The target is UPF0145 protein Ta0182.

Target sequence: MSDVIMVNTEYIPGKRIVKVFGTIWGITVRSRGLGGNLVAGLRSLAGGEIKEYTKMLSDARNTAMERLQSAAEQIGANAVINVRFDSSDIGQVMTEIVAYGTAVLVEDVTDNIQRVGLS

Starting minibinder sequence: SNEAKFFALSAEFRKARQKMMDDLFEKEPKLAAKLFEEYKKKHGGDDEETYNKFLASIMDKFSLLLHDKYQKRNQ

Predicted complex (target, then binder):
């Protein structure tokens, strides 16, 4: 289980950045599985099948996120900031989901004396 | 900027991945056929959807193989 902090903001409250590793990403590719364009697929899933399609998309995003987290761990980062998602079609049959962000090393802010002194 | 550098790298990454796909199916069709037979044994099916899922699985594996190369280059 990973302790890597993942946020879509450029900072993490209570932490300061001590090293920037650069941009990292996690990518997953899935079959579109709908036999055509997305609108036609949604119509065929109407009712209960809509929930199954939503789970499929959530699983792909979770996989991309897990791969982003693993990439951070492999290079020694303990946080990823500015996390974003991007998706695109690969031809008519596949979808790619990309999660990306800035890998950083953060530490707790322990400078309470400075905060008191500035008040 | 770091974001502009990422977008240029993403285009290069996707082009390299597509080339790996093209090379497999054009230059090593016997290997591609063997991999599809192994996929069918493992996952079941023999229809168009099964083939599309197989293609996605190969593309996904190529993404993983390229990942380290392009991550280390970004450092």
């Amino acid at each position: 289980m990973s302790d890597v902090i993942m946020v879509n903001t450029e900072y993490i409250p209570g932490k300061r950045i001590v090293k920037v590793f650069g941009t990292i990403w996690g990518i997953t590719v899935r079959s579109r599985g709908l036999g055509g364009n997305l609108v036609a697929g949604l119509r065929s899933l109407a009712g209960g099948e809509i929930k199954e399609y939503t789970k499929m998309l959530s699983d792909a995003r979770n996989t991309a996120m897990e791969r982003l987290q693993s990439a951070a761990e492999q290079i020694g980062a303990n946080a990823v900031i500015n996390v974003r998602f991007d998706s695109s079609d690969i031809g008519q049959v596949m979808t790619e989901i990309v999660a990306y962000g800035t890998a950083v090393l953060v530490e707790d802010v322990t400078d309470n004396i400075q905060r008191v002194g500035l008040s | 900027s770091n974001e502009a550098k990422f977008f240029a790298l993403s285009a290069e990454f996707r082009k390299a991945r597509q080339k790996m796909m093209d090379d497999l199916f054009e230059k090593e069709p016997k290997l591609a056929a063997k991999l599809f037979e192994e996929y069918k044994k493992k996952h079941g099916g023999d229809d168009e959807e099964t083939y599309n899922k197989f293609l996605a699985s190969i593309m996904d594996k190529f993404s993983l193989l390229l990942h380290d190369k392009y991550q280390k280059r970004n450092q």

All structures and binding outcomes described here are computational estimates, and none has been measured.

## Candidate 1: Arg14Phe

The swap Arg14Phe, in the binder's first helix, scores far below the starting design, which remains the reference for comparison. Arg14 forms a salt bridge with the target's Glu96, whereas the phenylalanine version cannot be placed on the target with confidence. A neutral ring has no way to pair with a carboxylate, so the lost charge is a likely cause.

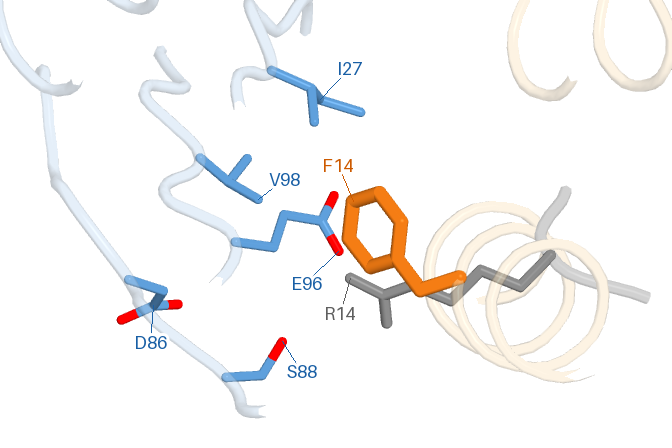
Arg14Phe, with the old side chain in gray, the new one in orange, and target residues including Asp86, Glu96 and Val98 in blue. The close-ups each come from a single predicted structure, whose polar contacts are dashed; only those that persist from model to model count as bonds in the text.

## Candidate 2: Asn74Leu

With Asn74Leu, near the end of the binder's third helix, predicted affinity rises. Asparagine hydrogen-bonds to the backbone of target Thr23, while leucine rests against target Trp25. Binder Leu9 and Gln71 lose their packing against that tryptophan, but a nonpolar side chain on the broad indole ring apparently outweighs these losses. This candidate becomes the reference.

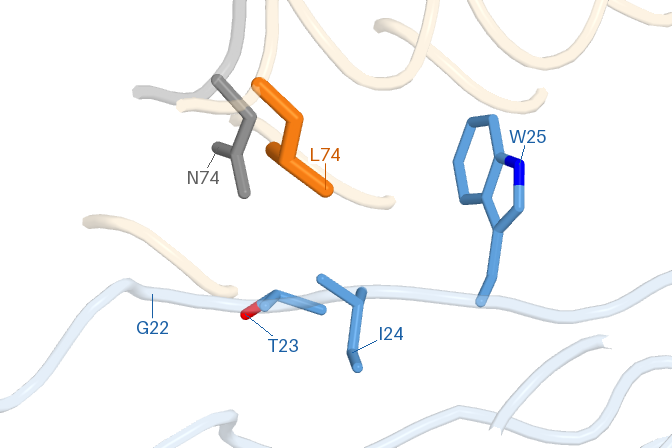
Asn74Leu beside target residues Gly22, Thr23, Ile24 and Trp25.

## Candidate 3: Asp60Ser

Asp60Ser, in the third helix, is expected to hurt badly. In the reference, Asp60 hydrogen-bonds to target Thr28 and the backbone of Val29, and forms a salt bridge with target Arg67. With serine, no reliable complex emerges. Its short, uncharged side chain probably cannot sustain this polar network, and the aspartate stays.

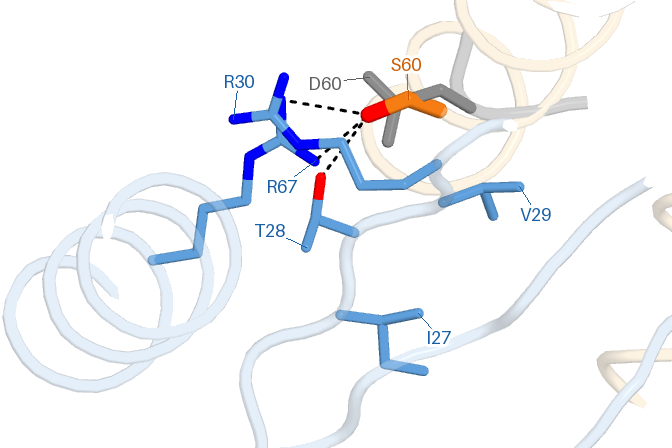
Asp60Ser with the target's Thr28, Val29, Arg30 and Arg67.

## Candidate 4: Arg14Lys

The Arg14Lys candidate is predicted to bind more weakly than the reference and is set aside. Lysine keeps the salt bridge to target Glu96. Elsewhere, binder Asn2 gains a hydrogen bond to target Thr23, and binder His67 gains contact with target Trp25. These contacts do not explain the drop, although arginine's longer reach and flat, charged tip may fit the site better.

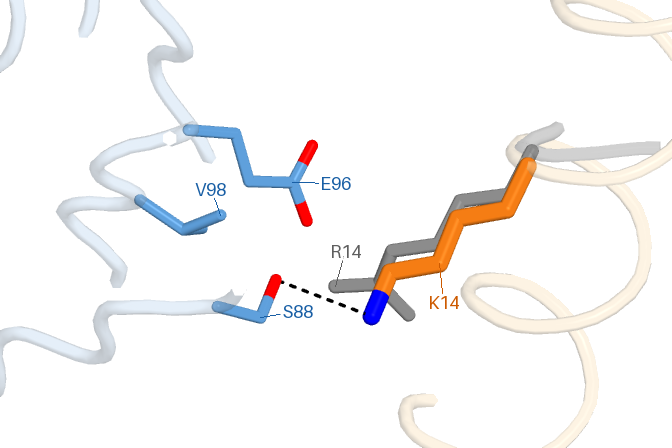
Arg14Lys near target residues Ser88, Glu96 and Val98.

## Candidate 5: Leu9Val

Leu9Val, in the first helix, scores above the reference and is carried forward alongside Asn74Leu. Leucine only grazes target Trp25, and valine makes no consistent contact with the target. Binder His67, however, now settles against Trp25. The benefit may therefore be indirect, with a smaller side chain letting other binder residues fit more closely around the ring.

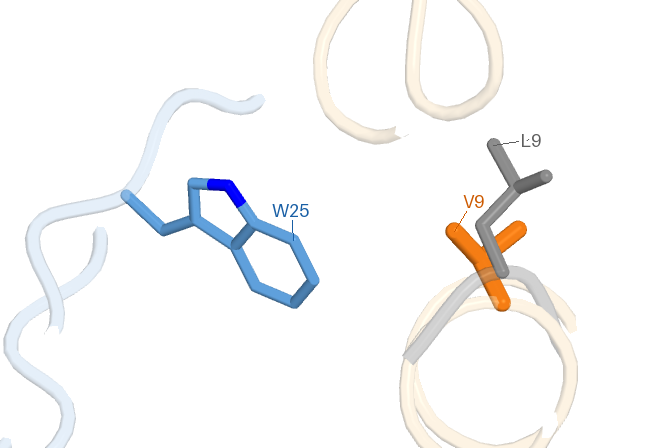
Leu9Val and the target's Trp25.

## Candidate 6: Phe13Gln

One helical turn along, Phe13Gln is predicted to be severely damaging. Phe13 lies against target Trp25 and Ile27, a nonpolar surface well suited to an aromatic ring. With glutamine, the binder's position on the target becomes uncertain. A flexible, polar amide is probably a poor cover for this patch, so the reference keeps its phenylalanine.

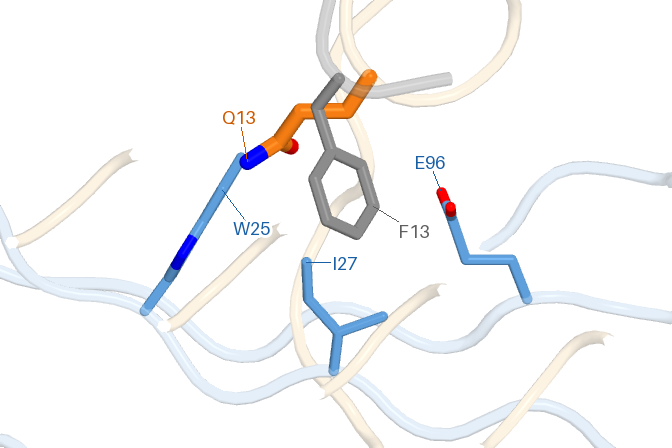
Phe13Gln laid onto the earlier design's pose, with target Trp25, Ile27 and Glu96.

## Candidate 7: Gln71Tyr

When the third helix takes Gln71Tyr, predicted affinity falls sharply. Glutamine touches target Ile24 and Trp25 and hydrogen-bonds to the Trp25 backbone. Tyrosine keeps the Ile24 contact but reaches toward a target helix, meeting Ala71 and Ile75 and bonding to the Ala71 backbone. Binder His67 also loses its packing on Trp25. The new contacts seem a poor trade for a hold on the Trp25 strand, and the swap is dropped.

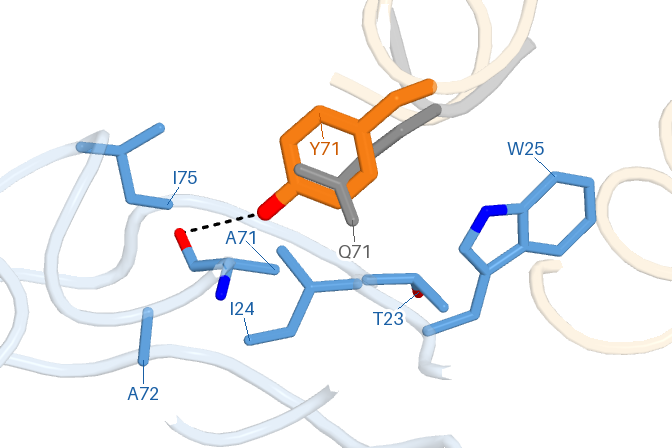
Gln71Tyr among target residues Ile24, Trp25, Ala71 and Ile75.

## Candidate 8: Arg17Tyr

Back in the first helix, Arg17Tyr scores far below the reference. Arginine's salt bridge to target Glu96 gives way to tyrosine contacts with target Val29, Ile90 and Met94, and the binder shifts. Its Phe13 now touches Glu96, and its Arg14 meets target Ser88 and Ile90. Meanwhile, binder Phe6, Asn52 and Ala56 lose touch with target Thr23, Val93 and Arg30, respectively. Extra nonpolar contact apparently cannot replace the charge pair and the original fit.

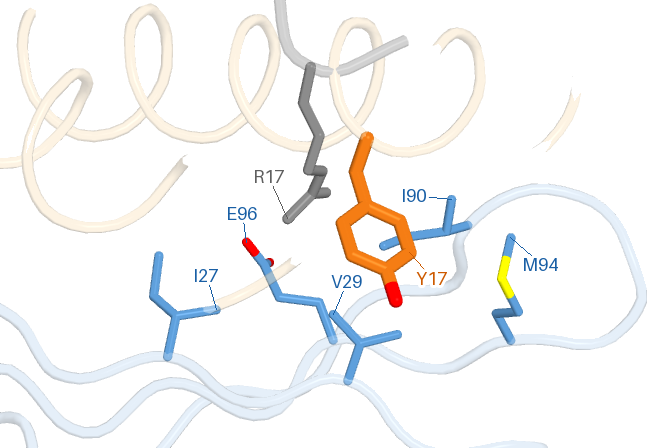
Arg17Tyr with the target's Val29, Ile90, Met94 and Glu96.

## Candidate 9: Ala56Trp

A binder carrying Ala56Trp is predicted to bind much more weakly. Alanine's methyl group, on the third helix, nestles against target Arg30, Ser31 and Met94. The tryptophan version has no dependable bound arrangement. The likeliest explanation is crowding, since a helix that runs this close to the target leaves little room for an indole ring. Alanine stays.

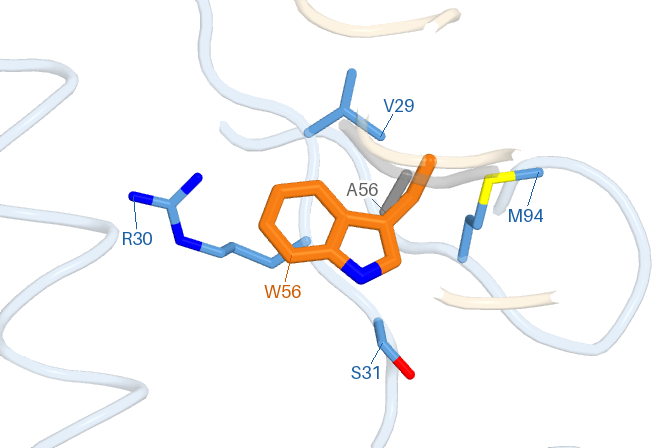
Ala56Trp beside target residues Val29, Arg30, Ser31 and Met94.

## Candidate 10: Arg17Pro

Arg17Pro is expected to hurt a great deal, leaving the reference unchanged. The swap removes the arginine that pairs with target Glu96, and the complex can no longer be modelled confidently. Proline also lacks the backbone amide hydrogen that helps hold a helix together, so distortion may add to the cost of the missing charge.

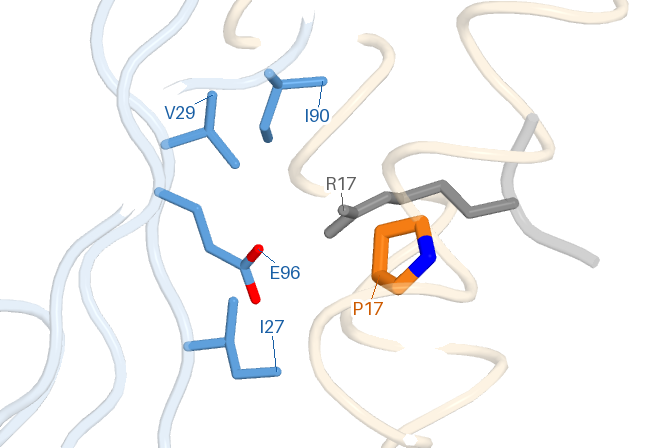
Arg17Pro near target Ile27, Val29, Ile90 and Glu96.

## Candidate 11: Ser10Leu

The first-helix swap Ser10Leu is predicted to be advantageous, and it joins Leu9Val and Asn74Leu in the new reference. Serine only brushes target Trp25, whereas leucine reaches target Val98, a natural nonpolar partner. Binder Phe7 and Val9 also gain contacts with target Tyr100 and Trp25, respectively, and binder Asp60 trades its hydrogen bond to target Thr28 for a salt bridge with Arg30. Fuller nonpolar packing along the first helix plausibly accounts for the gain.

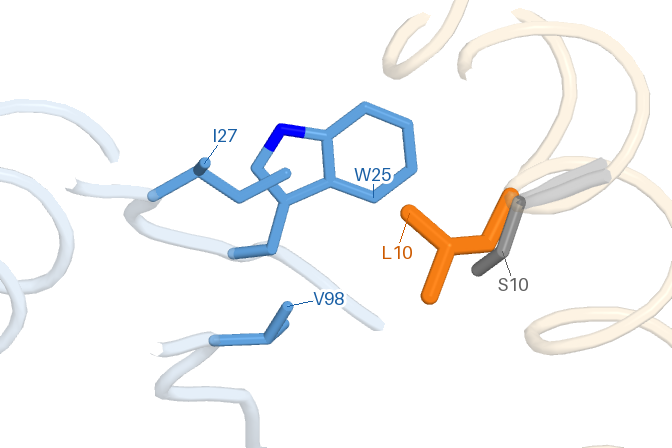
Ser10Leu with target residues Trp25, Ile27 and Val98.

## Candidate 12: Arg17Ala

With Arg17Ala, predicted affinity falls steeply. Alanine makes no lasting target contact, and this position's salt bridge to Glu96 disappears. Binder Arg14 picks up a bridge to target Asp86, while binder Asp60 switches from target Arg30 back to Thr28. Alanine is small and comfortable in helices, so this result points to the loss of arginine itself as the problem shared with the tyrosine and proline swaps.

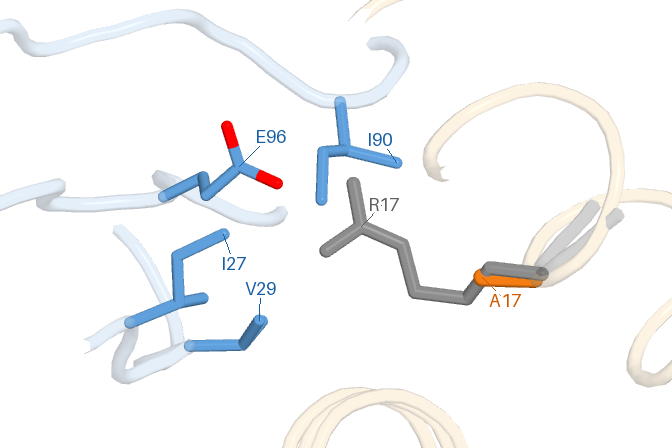
Arg17Ala alongside the target's Ile27, Val29, Ile90 and Glu96.

## Candidate 13: Arg14Pro

Arg14Pro is predicted to be highly damaging and is not kept. Proline gives up the salt bridge to target Glu96 and finds no stable partner. Binder Phe7, Asp60 and Tyr70 lose contacts with target Tyr100, Arg30 and Trp25, respectively, and new contacts from binder Glu49, Asp60 and Gln71 do not compensate. Lost charge and a strained helix may both contribute.

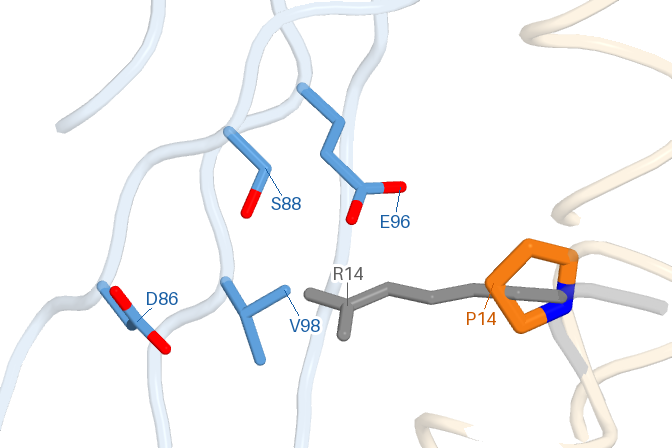
Arg14Pro among target residues Asp86, Ser88, Glu96 and Val98.

## Candidate 14: Val9Arg

Val9Arg scores below the reference, so valine stays. Arginine still touches target Trp25 and adds a hydrogen bond to the target's Thr23 backbone, while binder Leu10 gains contact with Trp25. However, binder His67 leaves both the ring and backbone of Trp25 for target Ala71 and Gln74, and binder Phe7 loses target Tyr100. As with leucine at this position, a longer side chain may interfere with how His67 sits.

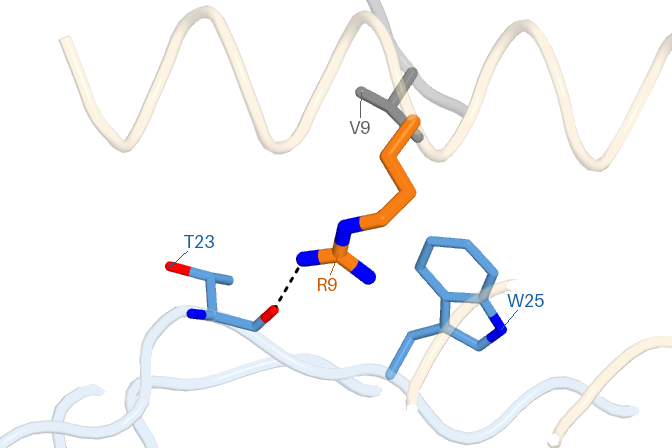
Val9Arg next to the target's Thr23 and Trp25.

## Candidate 15: Met59Ala

In the third helix, Met59Ala is predicted to be tolerated, scoring about level with the reference without replacing it. Methionine spans target Val29, Ile90 and Met94, while alanine reaches only Val29. Binder Ala56 also gains contact with Val29, and binder Arg14 adds a salt bridge to target Asp86 and a hydrogen bond to Ser88. These gains may offset the lost packing, or methionine may contribute less than its contacts suggest.

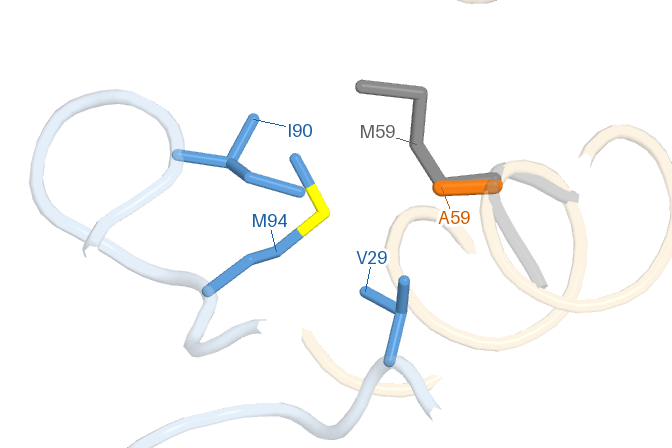
Met59Ala with target residues Val29, Ile90 and Met94.

## Candidate 16: Leu74Asp

The Leu74Asp candidate is predicted to bind more weakly than the reference. Leucine lies against target Thr23 and Trp25, but aspartate holds no consistent contact. A short, charged side chain probably prefers water to the face of an indole ring, which agrees with leucine's earlier advantage over polar asparagine.

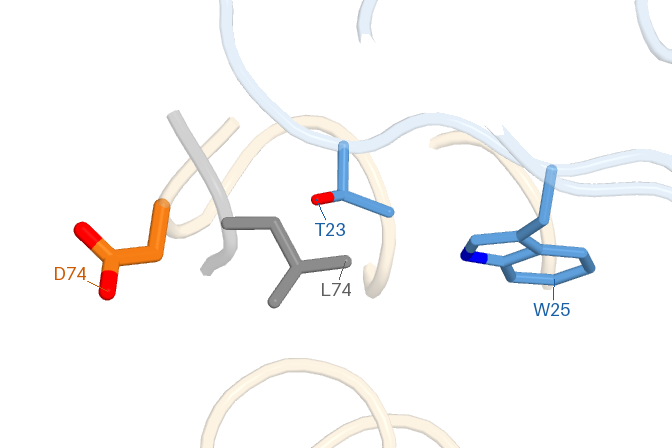
Leu74Asp beside target Thr23 and Trp25.

## What the predictions favor

The best design overall is candidate 11, which carries Leu9Val/Ser10Leu/Asn74Leu. It scores far above the starting design, and its interface is predicted with confidence.

Final sequence: SNEAKFFAVLAEFRKARQKMMDDLFEKEPKLAAKLFEEYKKKHGGDDEETYNKFLASIMDKFSLLLHDKYQKRLQ

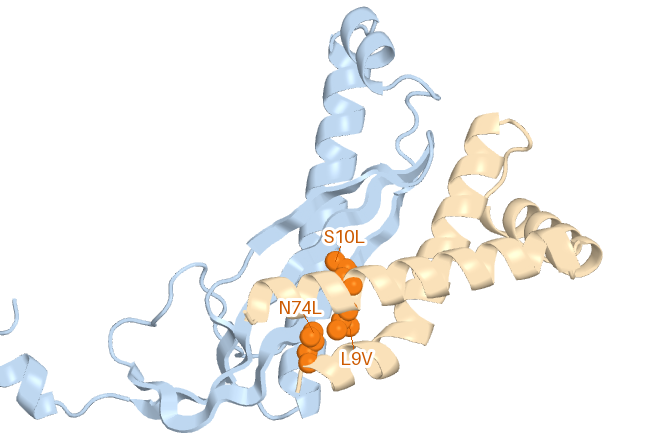
The whole final complex, with the target in pale blue, the binder in pale orange, and the Leu9Val/Ser10Leu/Asn74Leu side chains as orange spheres.

The predictions favor a binder whose first and third helices cover the target's strands with nonpolar side chains, especially around Trp25. That means an aromatic Phe13 over target Trp25 and Ile27, leucine at binder position 74 against Thr23 and Trp25, and leucine at position 10 against Val98. Compact valine does best among the residues tried at position 9. Binder Phe6, His67 and Tyr70 also surround the tryptophan, though no swap tests them directly.

Around this patch, the predictions favor matched polar partners. Arginines at binder positions 14 and 17 pair with target Glu96, and even lysine falls short at 14. Binder Asp60 engages target Arg30, Arg67 and the Val29 backbone, while binder Gln71 hydrogen-bonds to the Trp25 backbone.

The changes expected to hurt are removing those charges, putting proline at 14 or 17, placing polar side chains at 13 or 74, and introducing bulky rings at 56 or 71. Position 56 appears to need a small residue, whereas position 59 accepts either methionine or alanine with little predicted difference.